# An antibody Fv against a RadC-like JAB domain

An arginine on a short helix, with a histidine beside it, marks this site on a RadC-like JAB domain-containing protein from an unclassified Sphingomonas. Every structure and binding outcome here is a computed prediction, with no measurement behind it.

Target: MAVGPMIDRASELGSASLILVHNHPSGDPTPSRQDIELTLKISAEAGRHDIVVIDHLIVGAEKIYSFHRAGLLA

Starting Fv: VH: QVQLQQPGAELVKPGTSMKLSCKASGYTLDGATMHWVKQRPGQGLEWIGMIIALVGTTKYNENFKSKATLTVDKSSSTAYMQFSSLTSEDSAVYYCVRIDPPLDIDDDRIIYWGQGTTLTVSS VL: DIVLTQSPASLAVSLGQRATISCRASESVDIYGYSYLHWYQQKPGQPPKLLIFRASNLESGIPVRFSGSGSRTDFTLTINPVEADDVATYYCHQTYRVPSTFGSGTKLEIK

A model of the two together, with the target as the first chain:
Amino acid sequence: MAVGPMIDRASELGSASLILVHNHPSGDPTPSRQDIELTLKISAEAGRHDIVVIDHLIVGAEKIYSFHRAGLLA
Amino acid sequence: QVQLQQPGAELVKPGTSMKLSCKASGYTLDGATMHWVKQRPGQGLEWIGMIIALVGTTKYNENFKSKATLTVDKSSSTAYMQFSSLTSEDSAVYYCVRIDPPLDIDDDRIIYWGQGTTLTVSS
Amino acid sequence: DIVLTQSPASLAVSLGQRATISCRASESVDIYGYSYLHWYQQKPGQPPKLLIFRASNLESGIPVRFSGSGSRTDFTLTINPVEADDVATYYCHQTYRVPSTFGSGTKLEIK
Repeated sequence: MAVGPMIDRASELGSASLILVHNHPSGDPTPSRQDIELTLKISAEAGRHDIVVIDHLIVGAEKIYSFHRAGLLA
Repeated sequence: QVQLQQPGAELVKPGTSMKLSCKASGYTLDGATMHWVKQRPGQGLEWIGMIIALVGTTKYNENFKSKATLTVDKSSSTAYMQFSSLTSEDSAVYYCVRIDPPLDIDDDRIIYWGQGTTLTVSS
Repeated sequence: DIVLTQSPASLAVSLGQRATISCRASESVDIYGYSYLHWYQQKPGQPPKLLIFRASNLESGIPVRFSGSGSRTDFTLTINPVEADDVATYYCHQTYRVPSTFGSGTKLEIK
């Protein structure tokens, strides 16, 4: 789903915050460069609508990566 | 094992620009954030800013936005902090701090400190 | 900005006794049950040395007489028993939110 429509939908619903979740088919939850860039873009766009991206979780086979715990969303 | 190599001391004249280096050895900067911290003699620690090594995105303490620019050269695994127009107020020890993300939900963030560069700005 | 208030600013403790240092955050530094509050020891001329990460986890190579506790906004570093080598300044540090911030420090002395 594209960033703009997702944030517009959240804004229409009156959301104040978001938690993003996705999985990696490989089972390795380590974010790619594209994952990091997209997450930062989503957070910036949400902020323009007074929506806080609390975290982004990448679910792997046995591990979960948290952008907030990694210090990328502070 | 990660080690952060910083020059021990730099002596510069007011009004100049300069770049402090922080070279990481052990493994790549991918996944890491590199932070910079200032400590004036006998005083506490001030966070300057950070750079997300893989993508080059930076965040700054507002007090340092006009003073410092953070960059990373991935090919040499080196982070840089560039000063604009130095003054005597910039004399301090500057630490680079590498923070690696946790590798597992039960793992801990790994924090590595450089030895610090003592910067003296003197006419 | 999250303000970290350390107390006391200085502390004198007899060898073999217990030292307790407090750090209070102006807002919670917790997410998912983890506290992003760390403790450092710094001796003159040296970089800060990590003692405790995420409130209560002892860093590798640090003696077990150092311990941390607390959550959300109230955190404690305990040194028990205090030894001569523990003379230093101690800082708390939050990495929950940018800008990352430090407490103003607590100087530990032996009386």

Numbering runs sequentially along each chain. Binder residues carry VH or VL, and unmarked residues are the target's. Each candidate is built on the incumbent, the best design so far, and compared with it.

## CDR-H2 and the surrounding loops

Is a candidate with VH K59→W, VH D104→E, VH R109→L and VL Y36→W expected to bind worse? No, about equally, so the incumbent stays. In CDR-H2, VH W59 covers L40 and L72 through A74, which lysine hardly reached, and VH E104 still rests on K63. However, VH L109 and VL W36 lose their predecessors' hydrogen bonds to R69, so gains and losses may cancel.

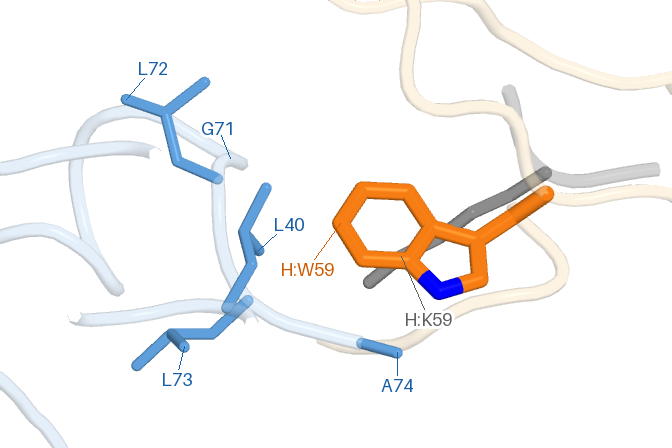
VH K59→W beside L40 and G71 through A74, with the old side chain gray, the new one orange and target residues blue. Here and below, any dashes link polar atoms that lie close in one sampled model; the text goes by what most predictions agree on, which may be fewer bonds.

What happens with VH T57→L, VL Y36→F, VL Y96→L and VL R97→F? Predicted binding decreases. The original VH T57 lies against L40, VL Y36 bonds to R69 and VL Y96 holds H68, while VL R97 only grazes A74. The candidate has no reliable pose, leaving the cause unclear.

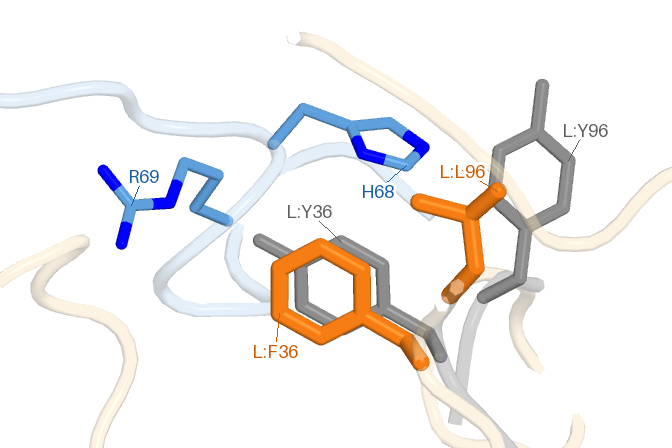
VL Y96→L and VL Y36→F near H68 and R69, overlaid on the earlier design's pose.

Does VH L54→T make a poorer binder than the incumbent? No, a predicted equivalent, and leucine stays. Threonine keeps this CDR-H2 position's packing and backbone hydrogen bond with R33 and also touches I36. A main-chain bond needs no particular side chain, which may explain the tolerance.

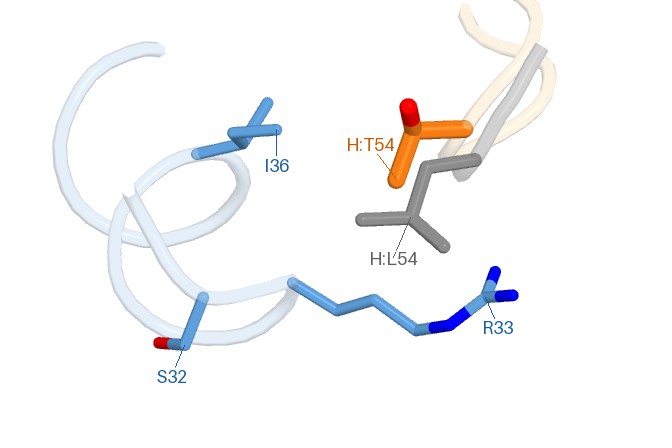
VH L54→T beside S32, R33 and I36.

Do VH T33→I, VH P101→I, VL I31→F and VL Y96→A improve binding, or are they a liability? Together they are a predicted liability. VH T33 is marginal to the interface, but VH P101 sits against Y65 and A70, and both VL residues contact H68. Disturbing those fits may be costly, though no trustworthy pose emerges to show it.

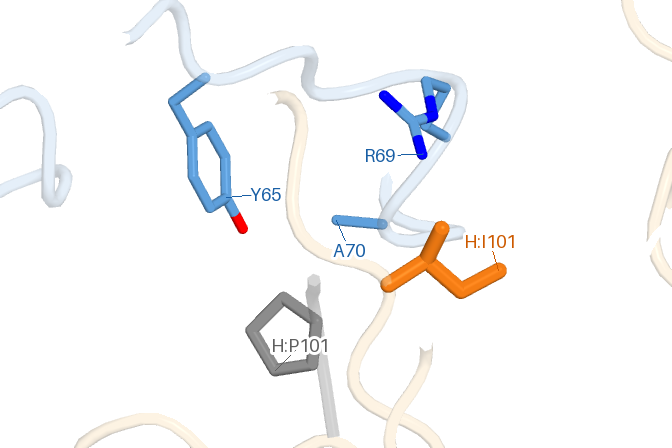
VH P101→I near Y65, R69 and A70.

Should VH T33→R, VH I52→P, VH I105→F and VL Y32→W weaken binding? Yes, the prediction is worse, and the pose is uncertain. VH I52 normally nestles against L40 and L72, and the VH I105 backbone bonds to R69. Tryptophan also lacks the hydroxyl that VL Y32 offers D55. Any of these changes could matter.

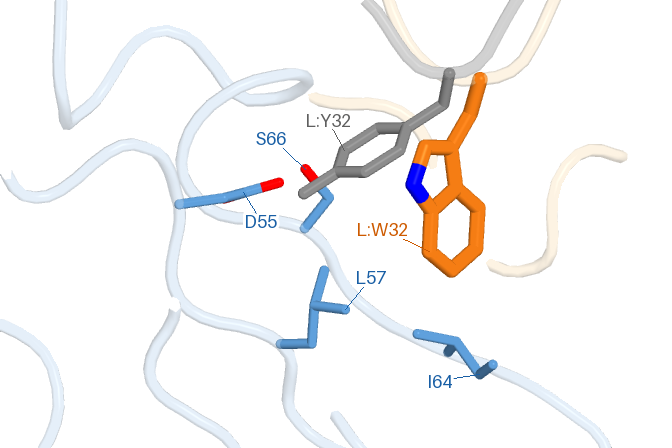
VL Y32→W near D55, L57, I64 and S66, superimposed on the earlier design's pose.

## The light chain beside H68, R69 and A74

What follows from VH T57→N, VH L103→P, VL Y34→L and VL V98→I? Predicted binding increases, and all four pass into the new incumbent. VH N57 and VL I98 keep the contacts with L40 and A74. VL L34 eases away from R69, VL Y36 shifts its packing to H68, and VL Y96 loses its backbone bond there. VH P103, like the leucine, only brushes K63. Proline might stiffen CDR-H3, but the contacts do not explain the gain.

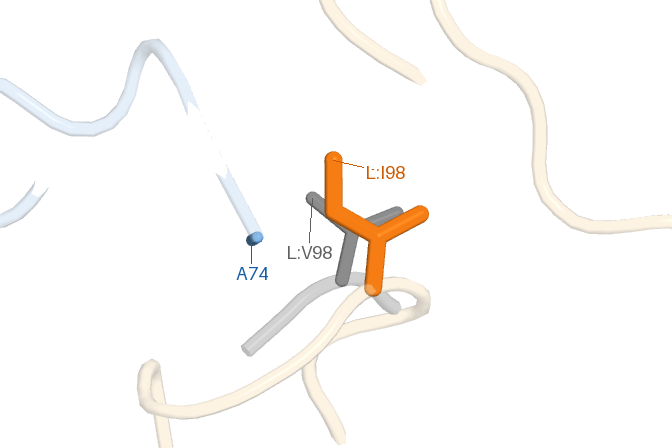
VL V98→I beside A74.

Does VL Y36→L give a poorer binder? No, a better one is predicted, and it becomes the incumbent. This CDR-L1 tyrosine packed against H68 and hydrogen-bonded to R69, whereas leucine scarcely meets either. Meanwhile VL L34 settles onto R69, VL Y96 regains its bond to H68, and VH I105 reaches S66. The smaller side chain probably lets its neighbours seat better.

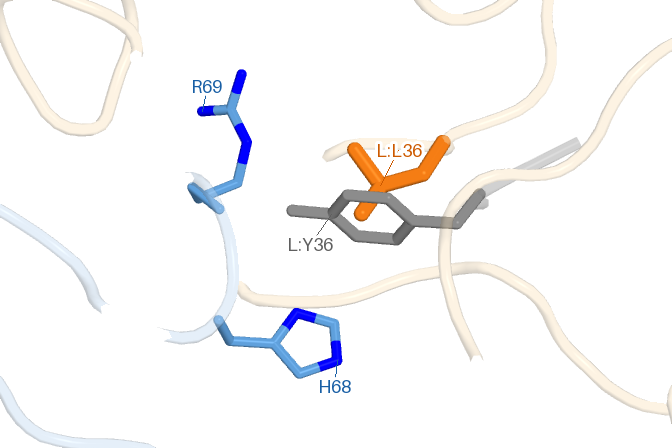
VL Y36→L beside H68 and R69.

## The loops between R33 and R69

Do VH L54→V, VH P101→V, VH I105→V and VL R97→Q help or hinder? They are a large predicted liability. VH V54 still holds R33, and VL Q97 gives up only a faint touch on A74. In CDR-H3, VH V101 trades Y65 for R69, and VH V105 loses isoleucine's packing on I64 and S66 and its backbone bonds to I64 and R69. VH D104 also releases I64. New backbone bonds to R69 apparently cannot replace the grip on that strand.

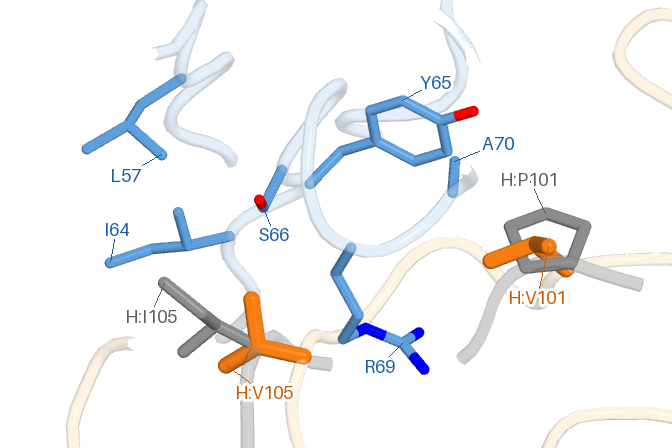
VH I105→V and VH P101→V near I64, Y65, S66, R69 and A70.

Is the candidate with VH I52→L and VH L54→R expected to bind worse? Yes, far worse, with no dependable pose. Leucine reshapes the side chain facing L40 and L72, and arginine brings positive charge toward R33, already close to VH K74. Repulsion is plausible, but neither mutation is tested alone.

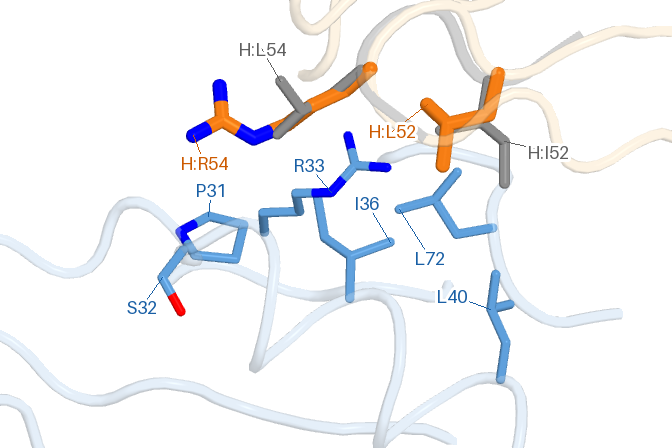
VH L54→R and VH I52→L near R33, I36, L40 and L72.

What do VH L54→I and VH P102→E do? Predicted binding falls sharply. VH I54 retains the R33 contacts, and VH E102 adds a salt bridge to proline's packing on R69. Yet VH V55 slips off R33 and VH P101 off A70. Losing proline's constraint on the loop may outweigh the charge pairing, though the isoleucine could share the blame.

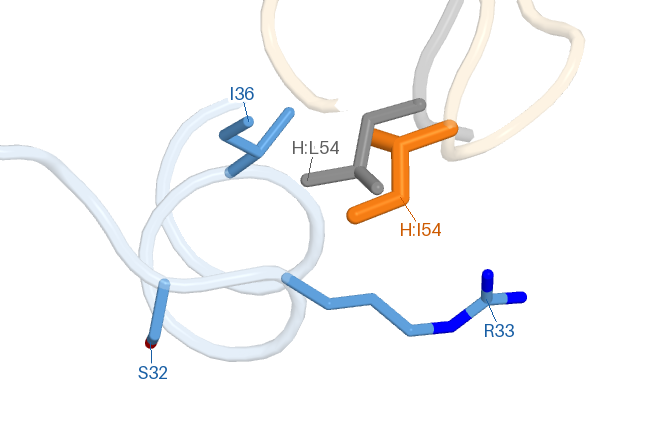
VH L54→I beside S32, R33 and I36.

Do VH P102→A and VH D107→G yield a poorer binder? Yes, according to the prediction. VH A102 hardly reaches R69, where proline packed. VH G107 keeps the backbone bond to R69, and VH R109 adds a bond of its own. Lost packing and a floppier CDR-H3 are possible causes.

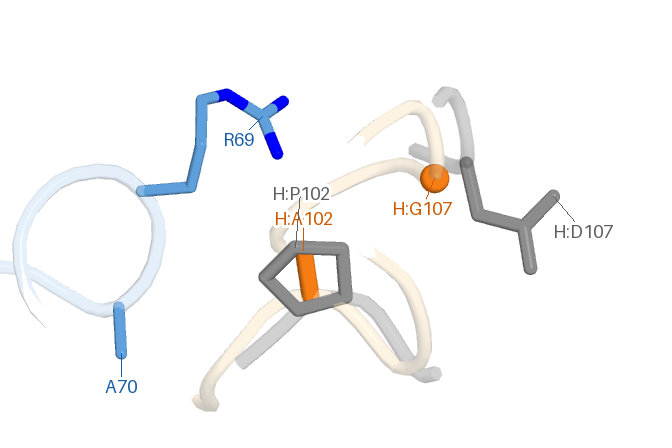
VH P102→A and VH D107→G near R69 and A70.

Are VH D107→E and VL I98→V an improvement or a liability? Neither: they are predicted to be neutral, and the incumbent stands. VH E107 preserves the charge and the backbone bond to R69. VL V98 still packs on A74 and adds a main-chain bond to it. Both positions seem to accept close substitutes.

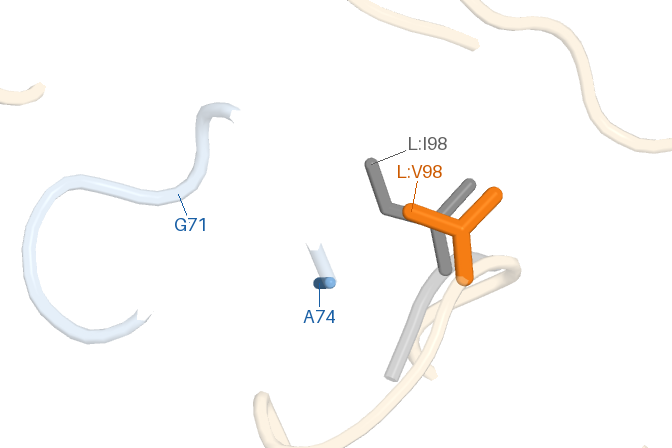
VL I98→V beside G71 and A74.

Would VH V55→A, VH D104→I, VL I31→V and VL Y96→F make binding worse? Yes, much worse in the prediction, and no pose is convincing. The mutations trim side chains resting on R33, I36, E37 and H68, and remove the aspartate that lies against K63 and bonds to the I64 backbone. Their separate effects are unknown.

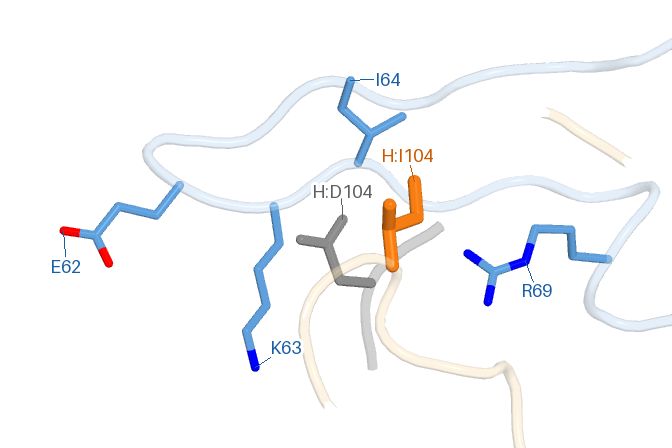
VH D104→I near E62, K63, I64 and R69.

## CDR-H3 beside R69 and the I64 strand

What happens with VH D106→Y and VH R109→G? Predicted binding increases, and both join the incumbent. Both old residues merely skim R69. VH Y106 does the same, and VH G109 makes no lasting contact. Removing a positive charge near R69 might help, but the contacts leave the gain unexplained.

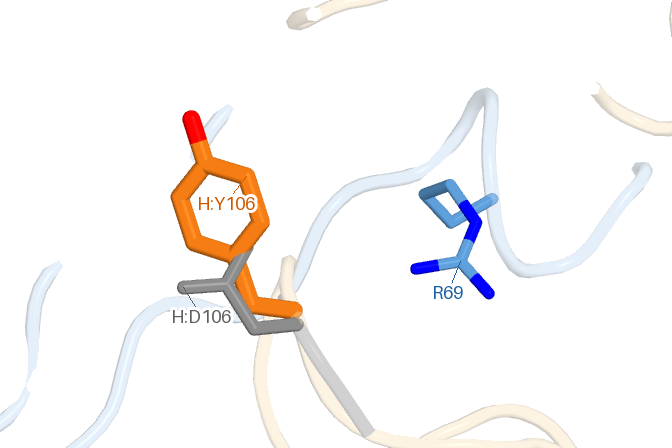
VH D106→Y near R69.

Do VH T33→I and VH I105→Y produce a poorer binder? Yes, a far poorer one is predicted. In CDR-H1, VH I33 now presses on G71 and L72, while VH K59 loses its bond to the L72 backbone. VH Y105 keeps both backbone bonds but packs on R69 in place of S66. Added bulk at either position may displace useful contacts.

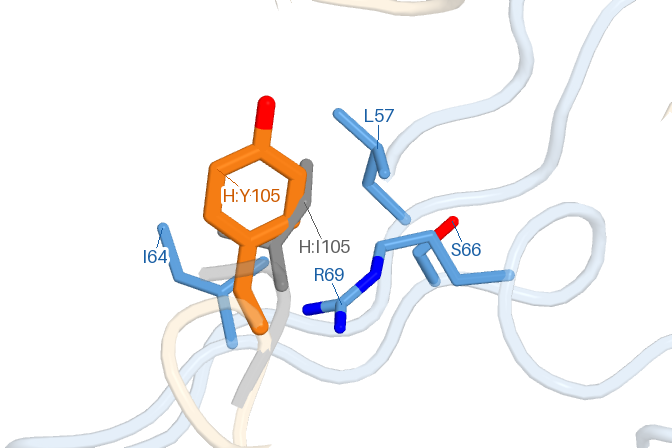
VH I105→Y near L57, I64, S66 and R69.

## What the site asks for

The best design carries VH T57→N, L103→P, D106→Y and R109→G with VL Y34→L, Y36→L and V98→I. It has a confidently modelled interface and is predicted to bind far better than the start.

Final Fv: VH: QVQLQQPGAELVKPGTSMKLSCKASGYTLDGATMHWVKQRPGQGLEWIGMIIALVGNTKYNENFKSKATLTVDKSSSTAYMQFSSLTSEDSAVYYCVRIDPPPDIYDDGIIYWGQGTTLTVSS VL: DIVLTQSPASLAVSLGQRATISCRASESVDIYGLSLLHWYQQKPGQPPKLLIFRASNLESGIPVRFSGSGSRTDFTLTINPVEADDVATYYCHQTYRIPSTFGSGTKLEIK

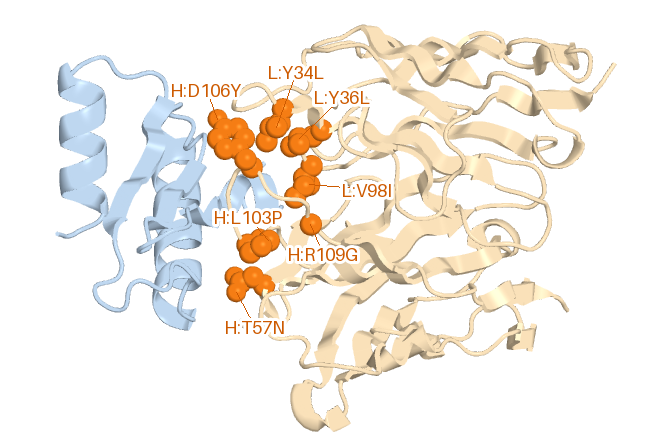
The final complex, with the target pale blue, the binder pale orange and side chains that differ from the start as orange spheres.

The predictions favor surrounding R69 with backbone hydrogen bonds from VH I105 and VH D107 and compact nonpolar side chains at VH P102, VL L34 and VL L36. Leucine over tyrosine at VL position 36 is the only gain traced to one mutation. They also favor keeping VH D104 and VH I105 along the I64 strand, VH P101 on Y65 and A70, VL I31 and VL Y96 on H68, and the VL Y32 hydroxyl at D55.

In CDR-H2, the favored arrangement has aliphatic VH I52 and VH V55 against L72 and the R33 helix, VH N57 on L40, and VH K59 bonded to the L72 backbone. Threonine can replace VH L54, and valine appears acceptable against A74.

The models discourage replacing VH P101, VH P102 or VH I105, enlarging VH T33, and adding positive charge near R33, although these warnings all come from combined mutations. An extra contact, even a salt bridge, does not ensure stronger predicted binding.